The starting design was a 92-residue minibinder that sat against its target, an HTH hxlR-type domain-containing protein, using its first strand and first helix. The strand paired with a target strand, and the helix lay across the neighboring surface.

Target sequence: MTESELNKAIAPASYALNILAGKWNLKILAVLCSYNEIRYNELKRKVYGITGTMLNQSLKDLIENGIVQRVQYNEVPSRVEYSLTGAGLELIPIFEQLFLWGENQLEKSKS

Starting binder: SDREYQARVIRRVARRVQAAMRAGRTDLRGEILYRARGRTSTANLRVRRQGDRYRLDLTYRDPSGRVTTVSAVVPLDQIVAAAEALQREALQ

Here is the predicted structure of the unmutated complex.
């Protein structure tokens, strides 16, 4: 296998891992998995320790990658809600398998 | 598919707007941002009271900036069904 063929073979996995490796992204996805939609301030409260700046940056990235969707109502004050896209929902079983694999490996390393 | 997830989001937005109209609102819109692979599109559902009926305007803006609007006028209890029908019309 050439270096070019290897890089092409791993690129899709590298893309997915980059999304999951964001400092706050996995916690945000876990919270969004539990709700049909959630308001900004409630999401911020449920992701313990996140600042507004970090949440804004994480949501921007997740939206740009098509993982999170945003709905804004023109109420006063404005209401903004976040939820997983179809692509975001597809990541949940992938994370579950990654979690199970990691859990098994951690158990082995303690022996 | 993208269409299936867009349909679920439009239904959710329509349910919230219908509840707001039932509570006395006369004009409300929800804007949905779709972004994938660097492409941005929006769907906007606006509902305005017209006497004892409600006008729905569903507007799509695709990544090129092309705008499509489909509309209906229905009673309060038909807002969700109408939004779903408008979405099907707009995506044909």
């Amino acid at each position: 296998m050439t270096e070019s063929e290897l890089n092409k073979a791993i690129a899709p996995a590298s893309y997915a891992l980059n999304i999951l490796a964001g400092k706050w992204n996995l916690k945000i996805l876990a919270v969004l998995c539990s709700y049909n939609e959630i308001r900004y301030n409630e999401l911020k409260r449920k992701v313990y320790g996140i600042t507004g700046t970090m949440l804004n940056q994480s949501l921007k990235d997740l939206i740009e990658n098509g993982i999170v969707q945003r709905v804004q109502y023109n109420e006063v004050p404005s209401r903004v809600e976040y939820s997983l896209t179809g692509a975001g929902l597809e990541l949940i079983p992938i994370f579950e398998q990654l979690f199970l694999w990691g859990e098994n490996q951690l158990e082995k390393s303690k022996s | 598919s993208d269409r299936e997830y867009q349909a679920r989001v439009i239904r959710r937005v329509a349910r919230r707007v219908q509840a707001a109209m039932r509570a006395g609102r006369t004009d409300l819109r929800g804007e949905i941002l779709y972004r994938a692979r660097g492409r941005t599109s929006t769907a906007n559902l606006r509902v305005r009271r017209q006497g004892d009926r409600y006008r729905l305007d569903l507007t799509y803006r695709d990544p090129s900036g092309r705008v499509t609007t489909v509309s209906a006028v229905v009673p309060l209890d038909q807002i969700v069904a109408a939004a779903e029908a408008l979405q099907r019309e707009a995506l044909q």

Binder R29, E31 and L33 made backbone hydrogen bonds with target N74, Q72 and R70, respectively. From the helix, binder V13 covered target V71 and Y73, while binder R12 formed a salt bridge with target E37. All structures and binding effects here came from a computer model's assessment of the interface, and none was measured. Each variant was made from the best design so far, the baseline, and compared with it.

Y5T replaced a helix tyrosine that rested against target G86 and L89. Predicted binding was about the same, so the baseline stayed. The threonine touched target T85 and hydrogen-bonded to the G86 backbone, apparently a fair trade for the ring's packing.

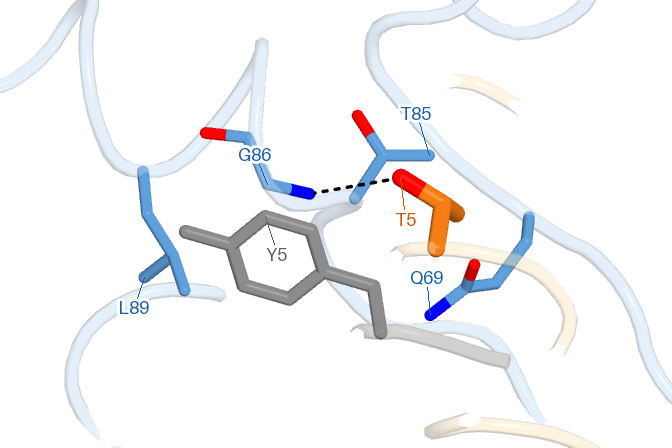
Y5T is shown with the old side chain in gray, the new one in orange, and target Q69, T85, G86 and L89 in blue. Each close-up shows one of several predicted models, with close polar atoms joined by dashes; the text follows the consensus of the predictions, so the two can differ.

R16H changed a helix arginine that lay against target Y73 and R79 and formed a salt bridge with E75. Predicted affinity increased, and H16 entered the baseline. Histidine kept both packing partners and hydrogen-bonded to E75, probably while easing repulsion from the positive R79. Binder R12 also gained a salt bridge with target E81, and binder L28 reached target E75.

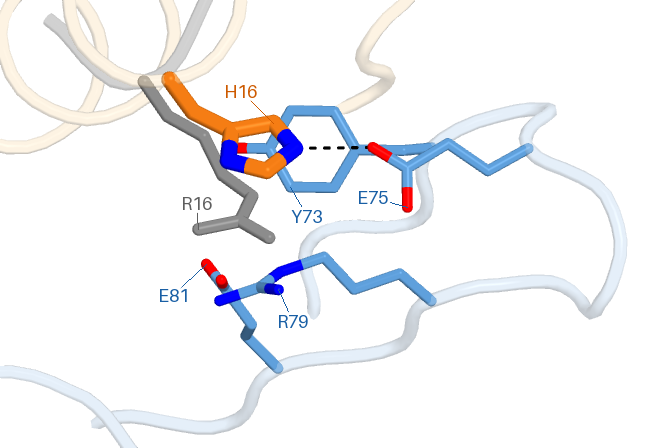
R16H is shown with target Y73, E75, R79 and E81.

L33E put an acid on the binder strand, where leucine paired with target R70 through its backbone. Predicted affinity was essentially unchanged, and leucine was retained. The hydrogen bond survived, which makes sense for a contact that does not use the side chain.

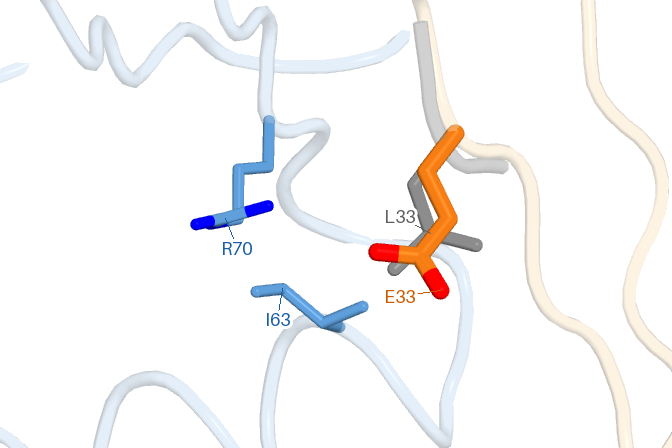
L33E appears beside target I63 and R70.

L28F enlarged a strand residue that touched target N74 and E75. This was predicted to impair binding severely. The ring added contact with target Y73, but binder R12 lost its salt bridge to target E81. The extra bulk may have shifted how the binder sat, so that a local gain cost something elsewhere.

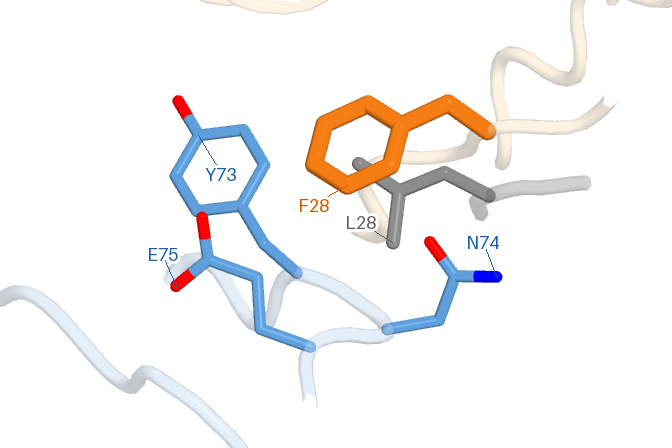
L28F is drawn with target Y73, N74 and E75.

D2E+Y5V altered the start of the helix, where D2 had no consistent partner and Y5 leaned on target G86 and L89. The pair was predicted to stabilize the complex, and both were carried forward. E2 hydrogen-bonded to the backbone of target G86 and A87, plausibly thanks to its longer reach, and V5 settled against target T85. Meanwhile, binder R35 lost its packing against target I63 and its salt bridge with E64. Neither substitution was tried alone, so the credit belongs to the pair.

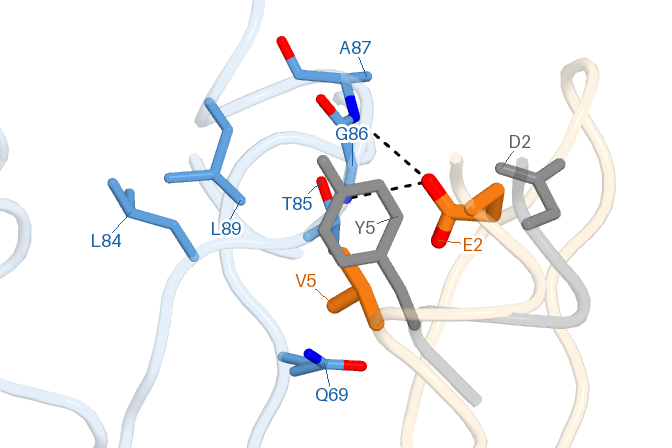
D2E+Y5V is shown with target Q69, L84, T85, G86, A87 and L89.

L28H placed a polar ring where leucine met target N74 and E75. Predicted binding was far weaker. The model could not place the binder reliably, leaving no new contacts to read. Together with L28F, this suggests that the site suits an aliphatic side chain better than a flat ring.

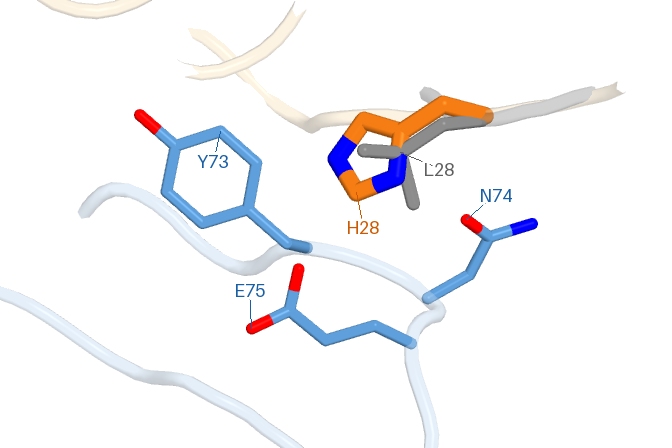
L28H is overlaid on the earlier design's pose, near target Y73, N74 and E75.

E31Y swapped out a mid-strand glutamate whose backbone paired with target Q72. By the model, this variant was much less likely to bind. No dependable arrangement of the complex emerged, and a backbone contact alone does not explain such sensitivity.

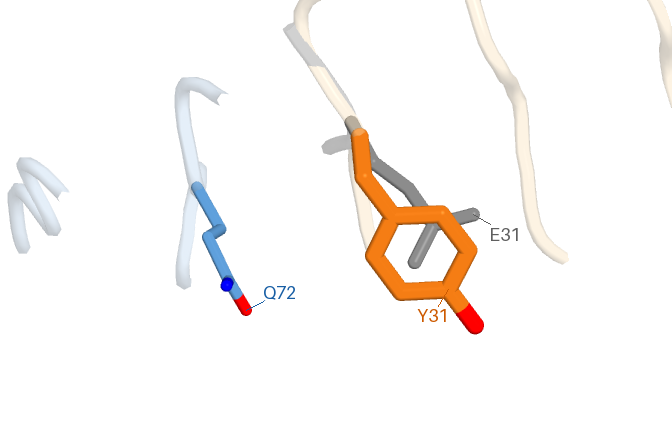
E31Y appears next to target Q72.

E31N tried a small, neutral amide at the same position opposite target Q72. Predicted affinity decreased sharply, again without a trustworthy bound structure. Bulk alone therefore seems an unlikely explanation at this position.

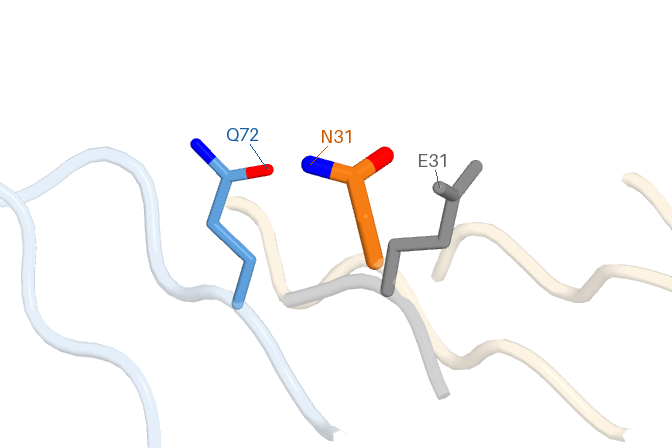
E31N is drawn beside target Q72.

V13F enlarged the helix valine seated on target V71 and Y73. It was predicted to destabilize the complex greatly, and the binder's placement became uncertain. Phenylalanine probably needed more room than there was between the helix and the target strand.

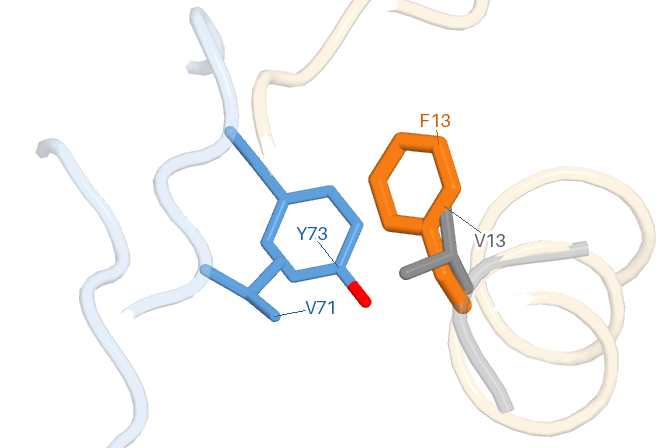
V13F is superimposed on the earlier design's pose, with target V71 and Y73.

E2L+L33E replaced the glutamate bonded to target G86 and A87, along with the leucine that paired with target R70 and by now also touched I63. Predicted binding was weaker. L2 found no lasting partner, and E33 kept only the backbone bond, although binder R12 gained a hydrogen bond to target S83. The earlier neutral result for L33E points toward the loss of E2's bonds, but it came on a different baseline, so the lost I63 packing may have mattered too.

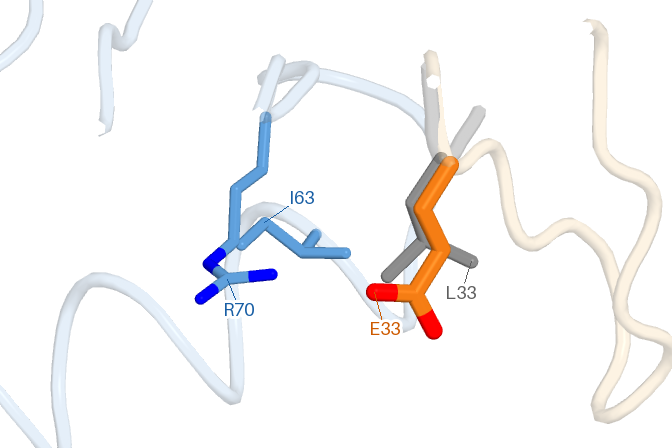
The L33E substitution of this pair is shown with target I63 and R70.

V9W+V13A changed two helix valines: V9 grazed target Q69, V71 and S83, and V13 covered target V71 and Y73. Predicted affinity fell steeply. W9 only brushed Q69, A13 retained just Y73, and binder E2 lost its bonds to target G86 and A87. The large ring may have displaced the helix while alanine left a gap, though the two effects cannot be separated.

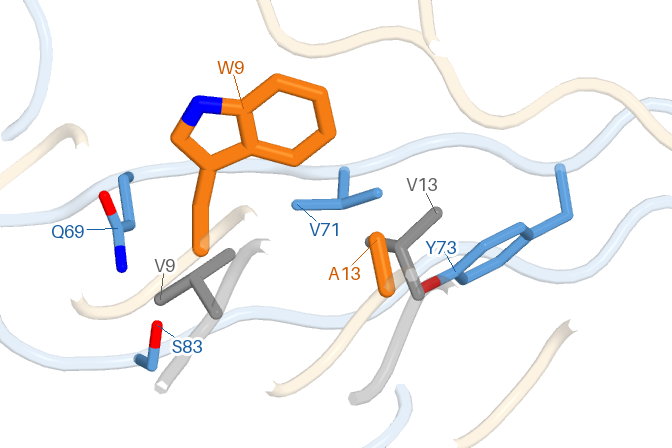
V9W+V13A appears with target Q69, V71, Y73 and S83.

R35T shortened a strand arginine that hydrogen-bonded to the backbone of target E64 and lay along E64, N65 and G66. The substitution was predicted to improve binding and joined the baseline. Threonine bonded to the backbone of target I63 instead and still touched E64 and G66. A short, beta-branched residue suits a strand and likely gave up less flexibility to make its bond.

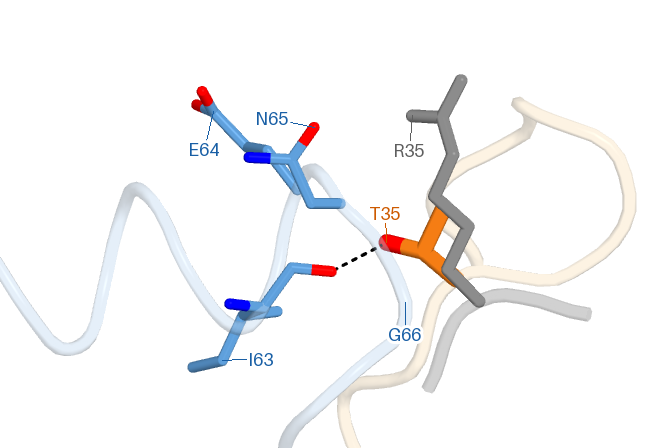
R35T is shown alongside target I63, E64, N65 and G66.

E31I offered a strand-favoring hydrophobic residue in place of the glutamate paired with target Q72. Modelled binding was much weaker, with no reliable docking. Since aromatic, amide and aliphatic replacements all fared badly, glutamate's charge may have mattered, perhaps for the binder's own structure, but the contacts did not establish why.

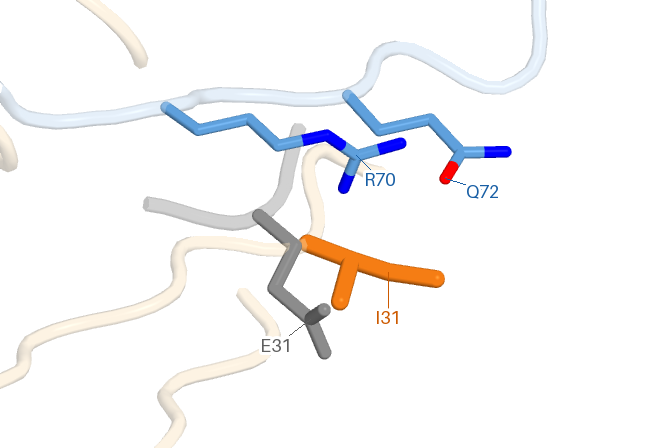
E31I is drawn with target R70 and Q72.

R25P changed a loop arginine that only skimmed target N74, E75 and V76. The model rated it far less likely to bind. P25 made no sustained contact, and binder T35 lost target G66, while binder R12 gained a bond to the target N36 backbone and binder V17 met target Y73. Such scattered changes suggest that proline's restricted backbone reshaped the loop and shifted the binder.

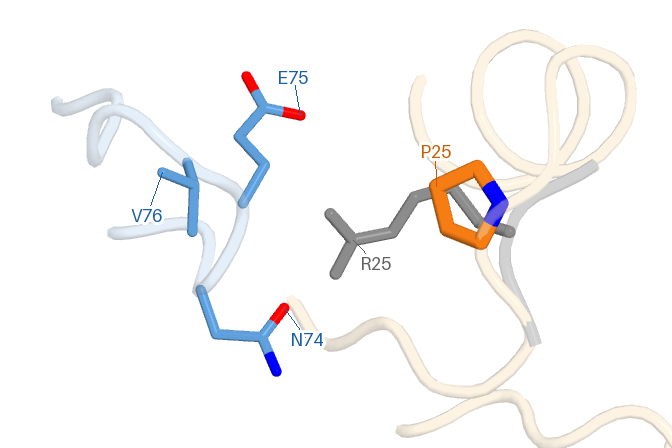
R25P appears near target N74, E75 and V76.

I32D introduced a charge where the strand isoleucine pressed against target V71. A large decrease in predicted affinity followed, and the model found no convincing complex. Aspartate is costly to bury against valine and is a poor strand former, and either could account for this.

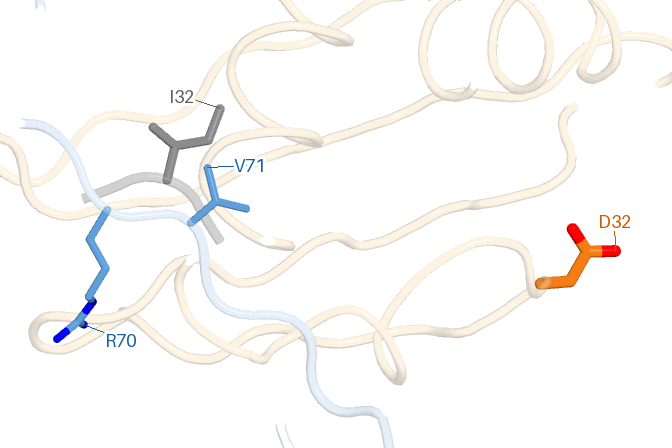
I32D is laid onto the earlier design's pose, beside target R70 and V71.

G30N+L33F enlarged two strand residues, a glycine in light contact with target Q72 and Y73 and the leucine now resting on both target I63 and R70. Together they were predicted to impair binding heavily. The bound geometry was unresolved. A side chain at position 30 might have crowded the paired strands, but the phenylalanine could also have been responsible.

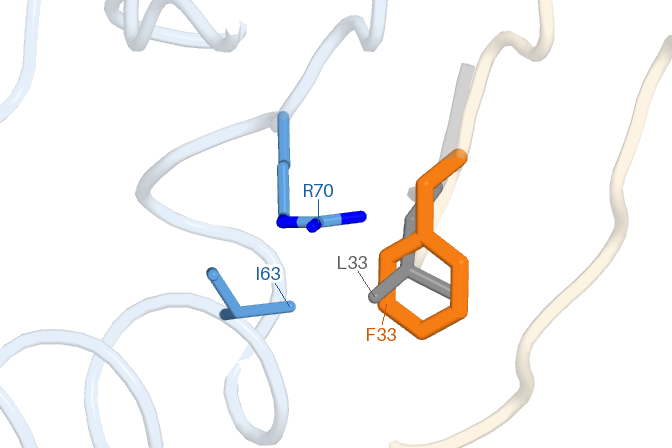
The L33F substitution of this pair is drawn with target I63 and R70.

H16V removed the histidine that touched target Y73 and R79 and hydrogen-bonded to E75. Predicted binding became far weaker. Valine kept the packing but not the bond, and binder R12, L28 and L33 lost their side-chain contacts with target E81, E75 and R70, respectively. Avoiding arginine's charge was apparently not enough without a polar partner for E75.

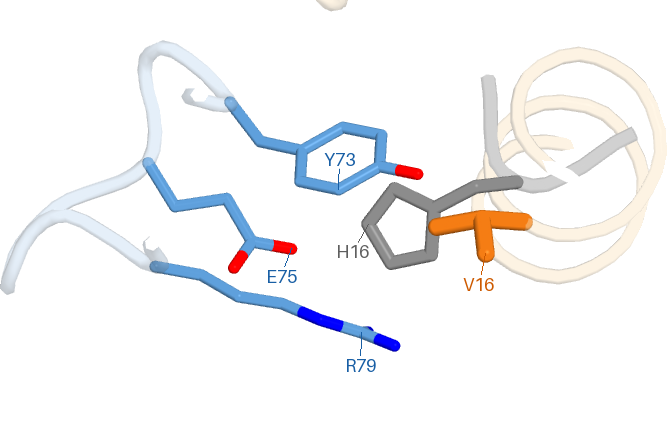
H16V is shown with target Y73, E75 and R79.

L33K put a positive charge where leucine lay against target I63 and R70. This was predicted to destabilize the complex severely, and no well-defined binding mode remained. Because glutamate had been tolerated here earlier, repulsion from R70 is a likelier cause than lost hydrophobicity alone.

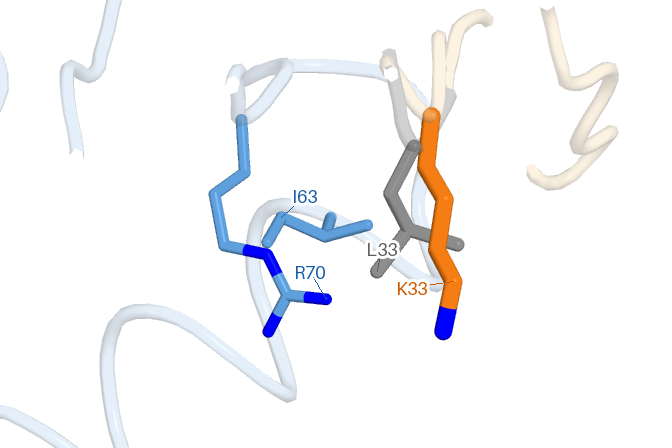
L33K is overlaid on the earlier design's pose, with target I63 and R70.

E2D+E31N shortened both the glutamate bonded to target G86 and A87 and the one paired with target Q72. Predicted affinity dropped greatly, and the binder could not be positioned with confidence. E31N had done much the same alone, so this says little about E2D.

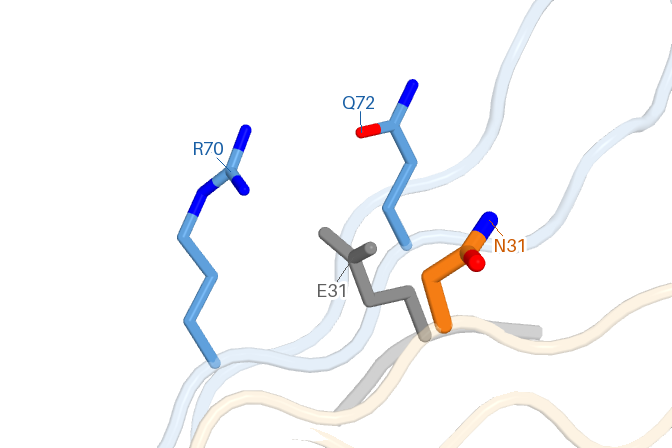
The E31N substitution of this pair appears with target R70 and Q72.

The best design overall was D2E+Y5V+R16H+R35T, with a confidently modelled interface and far stronger predicted binding than the start.

Its sequence: SEREVQARVIRRVARHVQAAMRAGRTDLRGEILYTARGRTSTANLRVRRQGDRYRLDLTYRDPSGRVTTVSAVVPLDQIVAAAEALQREALQ

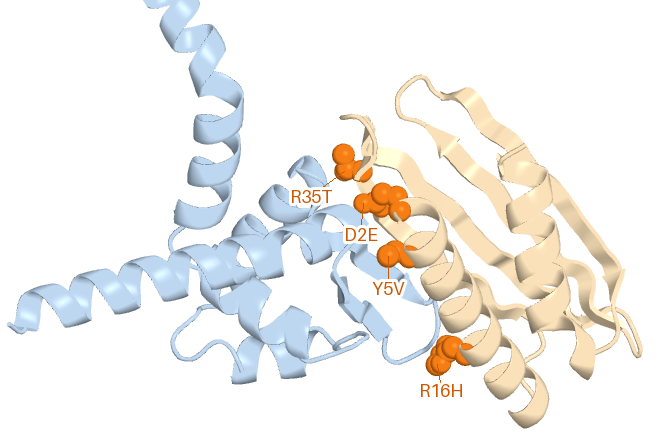
The whole final complex is shown with the target in pale blue, the binder in pale orange, and side chains that differ from the start as orange spheres.

For this target, the predictions favored a binder strand whose positions 29, 31 and 33 pair with the backbone of target N74, Q72 and R70. Around it they favored modest aliphatic side chains: binder V13 and I32 over target V71, binder L28 against target N74 and E75, and binder L33 beside target I63 and R70. Glutamate was preferred at binder position 31, for reasons the contacts left open.

The favored polar contacts were binder H16 to target E75, binder R12 to target E81, and binder T35 to the target I63 backbone. At the helix tip, binder E2 and V5 together suited the target stretch from T85 to A87. The predictions argued against rings at binder positions 13 and 28, aspartate at 32, lysine at 33, proline at 25, and a side chain at 16 that cannot hydrogen-bond.